A tryptophan set in a beta strand, between a glutamate and a leucine, is the landmark of this site on an archaeal ribosome maturation protein SDO1/SBDS C-terminal domain-containing protein. The binder is a 124-residue nanobody. All structures, and all verdicts on binding, are computed rather than measured.

Target: MIPLSFEPIRIAFRIPAEAYGGAGKLLRKYMDKEEWLSNGDWACIIECPPGYASSLIGKVNGITNKAEIKEL

Starting nanobody: QVQLVESGGGLVQAGGSLRLSCAASRRTDTILETAWFRQAPGKEREFVAKIDLDSGSTTYGDSVKGRFTISRDKGKNTVYLQMDSLKPEDTAVYYCAANVFRNIGTGANDFLYWGQGTQVTVSS

Modelled complex:
Amino acid sequence: MIPLSFEPIRIAFRIPAEAYGGAGKLLRKYMDKEEWLSNGDWACIIECPPGYASSLIGKVNGITNKAEIKEL
Amino acid sequence: QVQLVESGGGLVQAGGSLRLSCAASRRTDTILETAWFRQAPGKEREFVAKIDLDSGSTTYGDSVKGRFTISRDKGKNTVYLQMDSLKPEDTAVYYCAANVFRNIGTGANDFLYWGQGTQVTVSS
């Protein structure tokens, strides 16, 4: 039996500029850090409950197929 | 979270050397790139050097090329800045910065994690 984790998880996203409007709106309520990168991409780190992670990642992938996403 | 802690700053005479260290004191995030920036009073932060922690590839700012060397230990827990042939214009607060993405750039806005800084003062 594996205990359920209640600790927040951290996810890093690197999002192309054209997808910022949708991705930013979605992710802002979980935001820890964000920056506009020199190459024009938007990068952020979010902190969310573990049960939210797959839904948030799925929604970002629905907005763009060019995001780089890392669970930290 | 990651927390970056710089050490090794201090007062040194021109022509001297210092070695700065940047350690991740708490690690929940995988760091892929680490950089040094510096900020003199009244100036914007200036890029000094960057290292890719996996490949060891390095990039240097023009003002320090040939005099400063960035390196990492084998465990990638500590990054160093060896500063040789120091000049009074190298006087600044030196900041360690890091990113969880690779190949972003050398602007301060390309780095999401920052230390608190360590003072380096180079006297004439």

Numbering is sequential along each chain, not an antibody scheme. Every mutation is in the binder, and each mutant is built on and compared with the reference, the best design so far.

L32->N + F101->S changes a CDR1 leucine that grazes target K70 and a CDR3 ring lying against target A12, F13, R14, E68 and K70. Computed binding is far weaker. No reliable pose emerges; serine presumably cannot fill the ring's space, though the two effects cannot be separated.

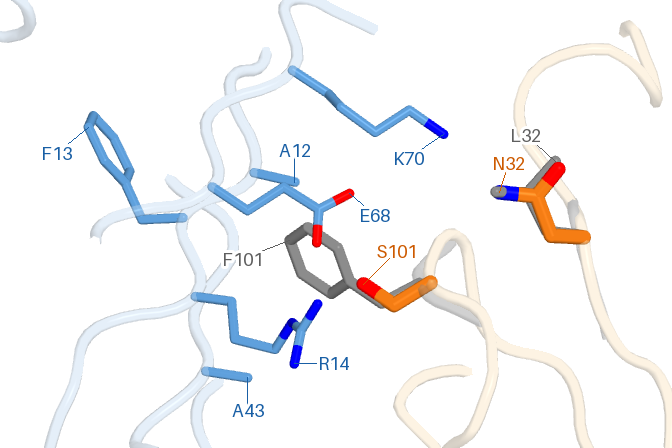
F101->S + L32->N overlaid on the reference pose near target A12, F13, R14 and K70, with old side chains gray, new ones orange and target residues blue. The close-ups each come from a single predicted structure, whose polar contacts are dashed; only those that persist from model to model count as bonds in the text.

E33->I + N103->D + I104->L alters two residues without stable target contacts, plus I104, which brushes target R14 and L37. The predicted grip tightens, and this becomes the reference. D103 makes a backbone hydrogen bond to target R14, and F101 now reaches target A43. An acid may suit the nearby arginine, but no single mutation can take the credit.

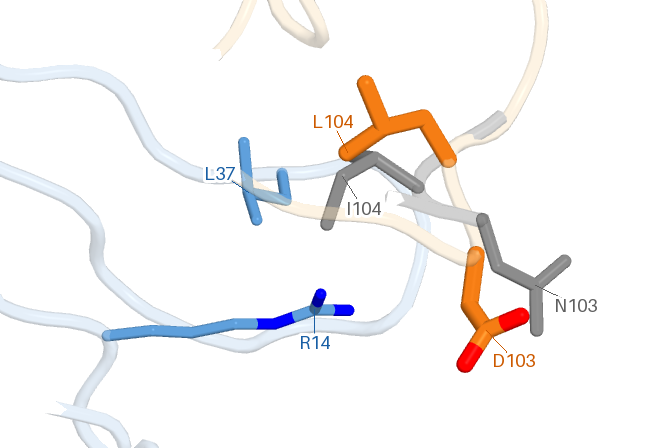
I104->L + N103->D beside target R14 and L37.

T30->S + I33->E trims a threonine resting on target L72 and restores glutamate at a position with no lasting contact. One would expect this mutant to bind more weakly than the reference. S30 trades the L72 packing for a backbone hydrogen bond to target K70, and F101 leaves target A43. The lost packing may outweigh the new bond.

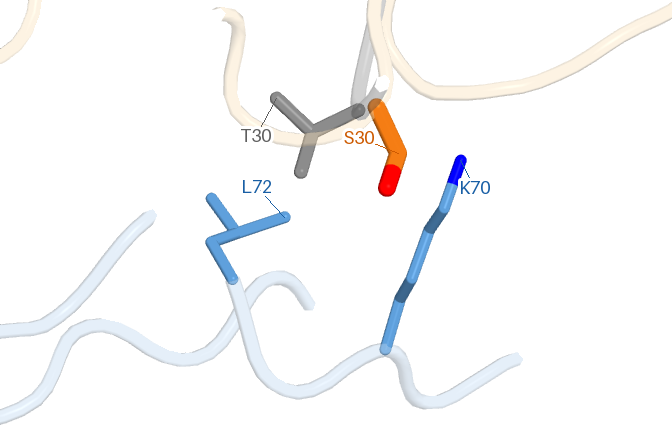
T30->S beside target K70 and L72.

F101->Y + N109->S + L112->Y changes the ring, an asparagine hydrogen-bonded to the target W36 backbone, and a leucine against target E34, E35, A43 and I45. The mutant loses a great deal of predicted affinity. Its placement is uncertain, so crowding by the tyrosines is only a guess.

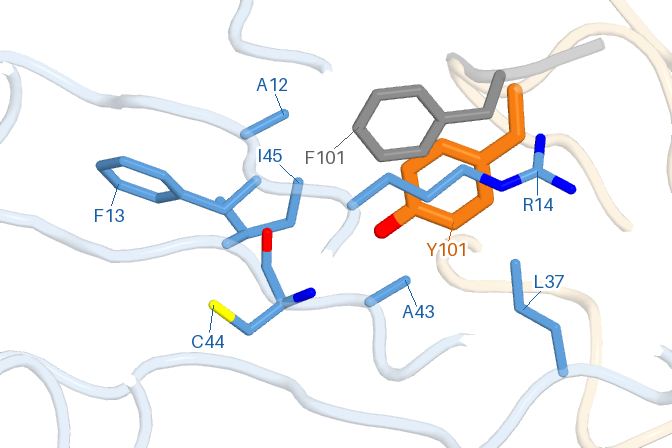
F101->Y overlaid on the reference pose near target A12, F13, R14 and A43.

T30->L + Y113->D replaces residues touching target L72 and K33, respectively. With both in place, modelled binding falls sharply. There is no dependable pose to inspect, but aspartate, despite complementing the lysine's charge, may be a poor substitute for tyrosine's broad face.

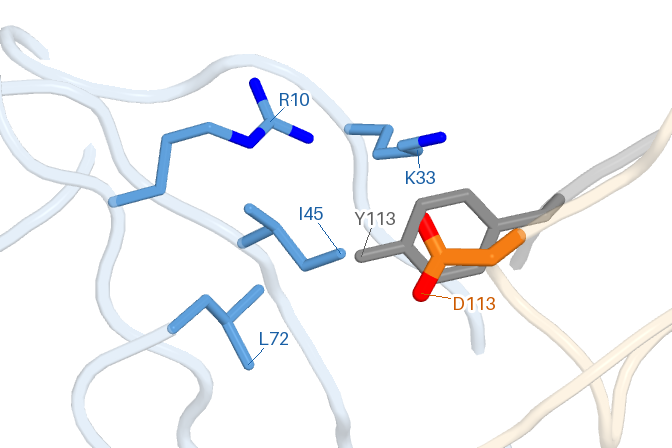
Y113->D with target R10, K33, I45 and L72.

D103->Y + L104->F + N109->Q enlarges the hydrogen-bond partners of target R14 and W36, along with the leucine skimming target R14 and L37. The computation gives much weaker binding. The complex is poorly defined, perhaps because the loop cannot accommodate the added bulk.

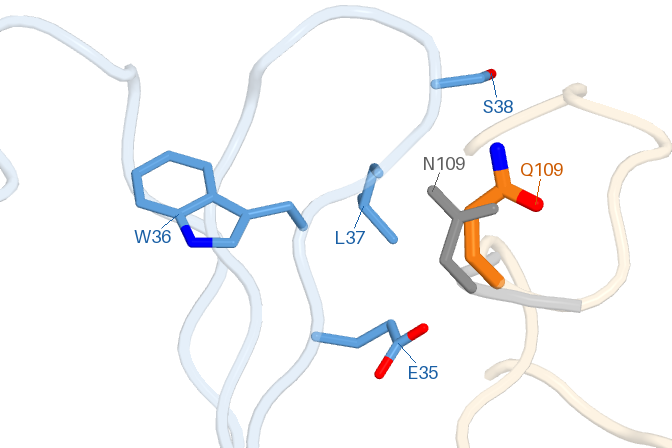
N109->Q beside target E35, W36, L37 and S38.

L104->V + L112->I changes that lightly engaged leucine and the one covering target E34, E35, A43 and I45. The modelled grip loosens. V104 keeps its faint contacts, I112 touches target K33 and I45 instead, and F101 loses target A43, although T30 gains a backbone hydrogen bond to target K70. Branching nearer the backbone may fit position 112 less well.

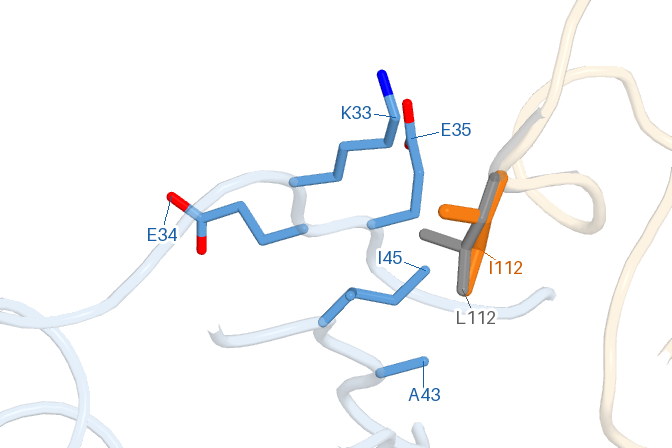
L112->I among target K33, E34, E35, A43 and I45.

F101->Y + D110->R + L112->P alters the ring over target A12 to R14, an aspartate hydrogen-bonded to target S38 and its backbone, and the leucine on target I45. The mutant is predicted to lose much of its affinity. No trustworthy pose results. Arginine's side chain cannot accept hydrogen bonds as aspartate's does, which is one possible cause.

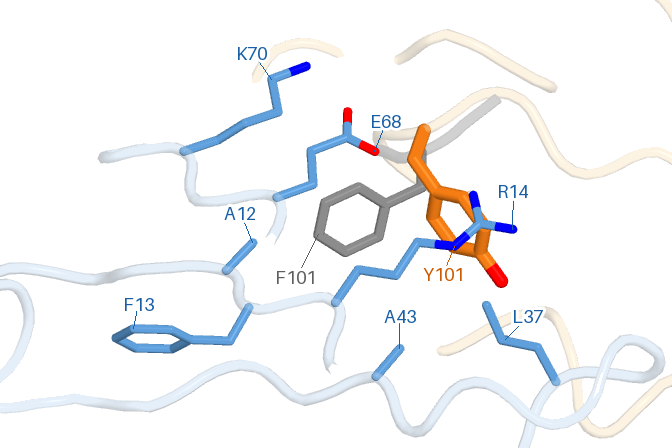
F101->Y overlaid on the reference pose near target A12, R14, E68 and K70.

L32->M alone replaces the leucine grazing target K70. With methionine in place, predicted binding rises, making this the reference. M32 still only grazes that lysine, so the contacts do not explain the gain.

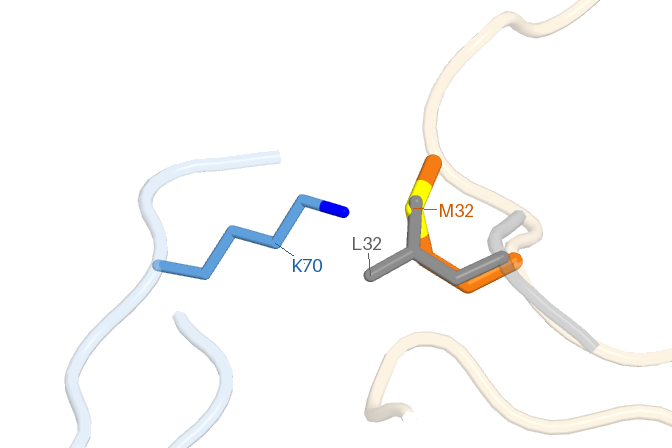
L32->M beside target K70.

M32->P + I33->E + L104->I changes residues with at most fleeting contacts, to target K70, R14 and L37. Binding computes as weaker. I104 settles against target L37 and N39, but R102 and D103 lose their backbone hydrogen bonds to target R14, and F101 loses target A43. Both mutants restoring E33 drop that last contact, so position 33 may support CDR3 indirectly.

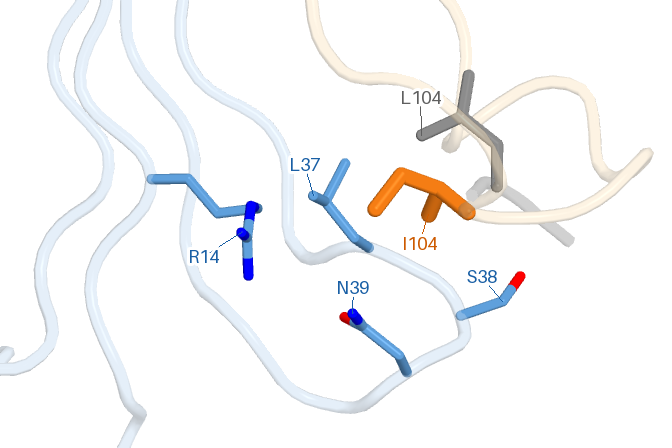
L104->I with target R14, L37, S38 and N39.

T30->S + L112->Q changes the threonine on target L72 and the leucine now spanning target K33, E34, E35 and I45. The predicted grip loosens greatly. S30 keeps L72, and backbone hydrogen bonds form from S30 to target K70 and from Q112 to target K33. However, Q112 packs only against target I45, the backbone bonds to target R14 vanish, and Y113 leaves target K33. Glutamine probably covers this patch less well than leucine.

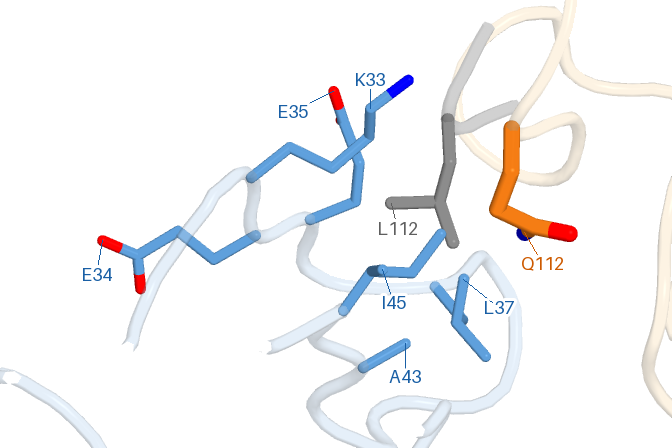
L112->Q among target K33, E34, E35 and I45.

F101->D alone swaps the ring contacting target A12, F13, R14, A43 and E68 for an acid. One would expect far weaker binding than the reference's. No pose can be assigned with confidence. The loss belongs to this position, likely because a small charged group forfeits nonpolar packing and sits near target E68.

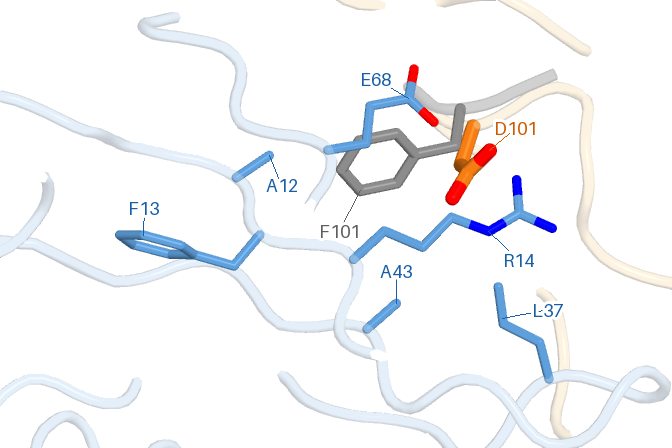
F101->D overlaid on the reference pose near target A12, R14, A43 and E68.

M32->E + L104->I changes the methionine glancing off target K70 and the leucine brushing target R14 and L37. The mutant gains predicted affinity and becomes the reference. E32 forms a salt bridge with target K70, while I104 stays marginal. Charge pairing is the likelier explanation, though it is not tested alone.

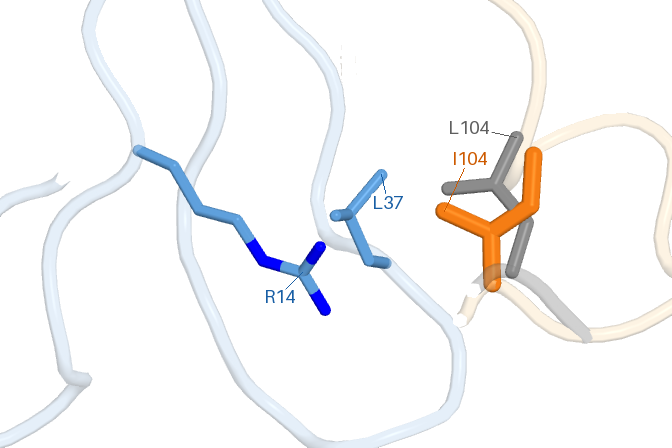
L104->I beside target R14 and L37.

F101->I + D103->Y + L112->I replaces the ring, a backbone partner of target R14, and the leucine on target E34, E35 and I45. With these in place, computed binding falls steeply. No clear pose remains; isoleucine plausibly matches neither the ring's flat face nor leucine's shape.

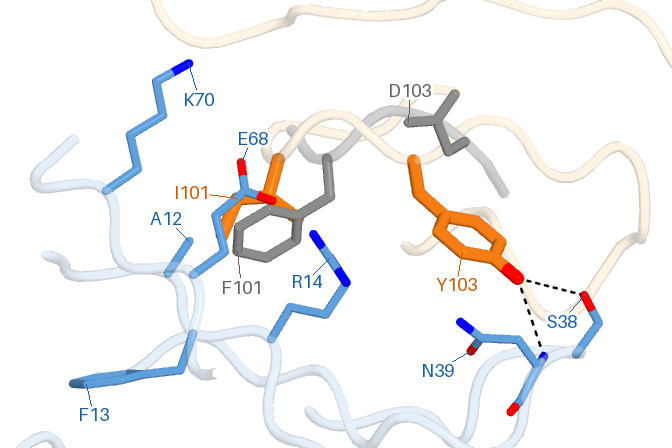
F101->I + D103->Y with target A12, F13, R14, S38 and N39.

F101->L + L112->P shrinks the same ring and leucine while keeping both positions nonpolar. The computed result is far weaker binding. L101 misses target F13 and A43, P112 retains only target I45, and packing against target S38 and K33 is lost. D103 gains a salt bridge to target R14, apparently too little to compensate.

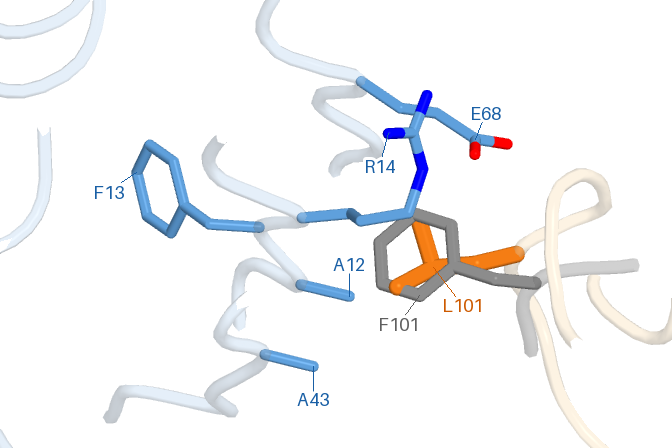
F101->L among target A12, F13, R14, A43 and E68.

T30->G + F111->Y + L112->F alters the threonine contacting target K70 and L72, a ring skimming target E35, and the leucine on target E34, E35 and I45. The modelled grip loosens markedly. G30 keeps its backbone bond but loses target L72, while F112 adds target K33, A43 and C44. The contacts do not readily explain so large a loss; crowding or a floppier CDR1 might.

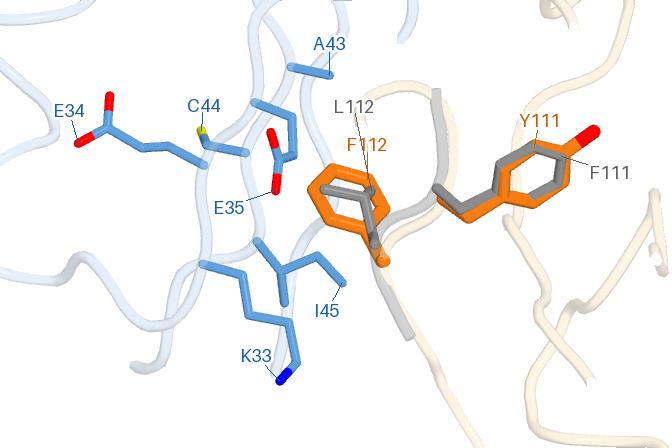
L112->F + F111->Y with target K33, E34, E35, A43, C44 and I45.

The best design overall carries L32->E + E33->I + N103->D, with position 104 back at isoleucine. It is predicted to bind far better than the start, through a confidently modelled interface.

Final nanobody: QVQLVESGGGLVQAGGSLRLSCAASRRTDTIEITAWFRQAPGKEREFVAKIDLDSGSTTYGDSVKGRFTISRDKGKNTVYLQMDSLKPEDTAVYYCAANVFRDIGTGANDFLYWGQGTQVTVSS

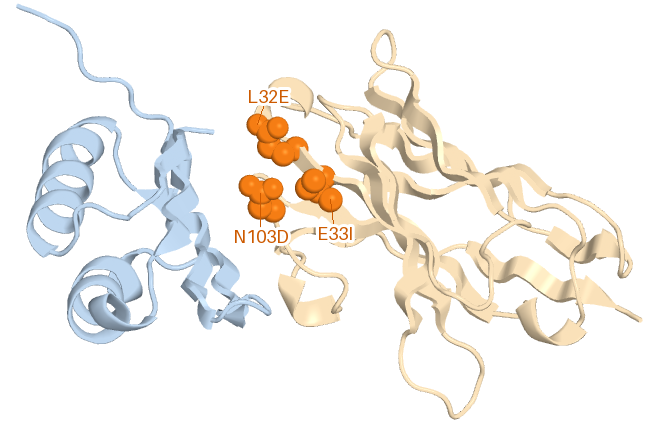
The whole final complex, with the target pale blue, the binder pale orange and side chains differing from the start as orange spheres.

So what does this target want? The predictions favor phenylalanine at binder position 101, lying across target A12, F13, R14, A43 and E68, and leucine at 112, against target E34, E35 and I45. Every mutant changing either fares worse, although only F101->D is tested alone.

Around these, the predictions favor an acid at 32 facing target K70, isoleucine at 33, threonine at 30 against target L72, and tyrosine at 113 against target K33. They also favor keeping CDR3's hydrogen bonds: the backbone bonds from V100 to target K70 and from R102 and D103 to target R14, plus N109 to target W36 and D110 to target S38. Position 104 accepts leucine or isoleucine. On this evidence, avoid making 101 or 112 polar, smaller or bulkier, and avoid trading well-fitted packing for an extra hydrogen bond or salt bridge.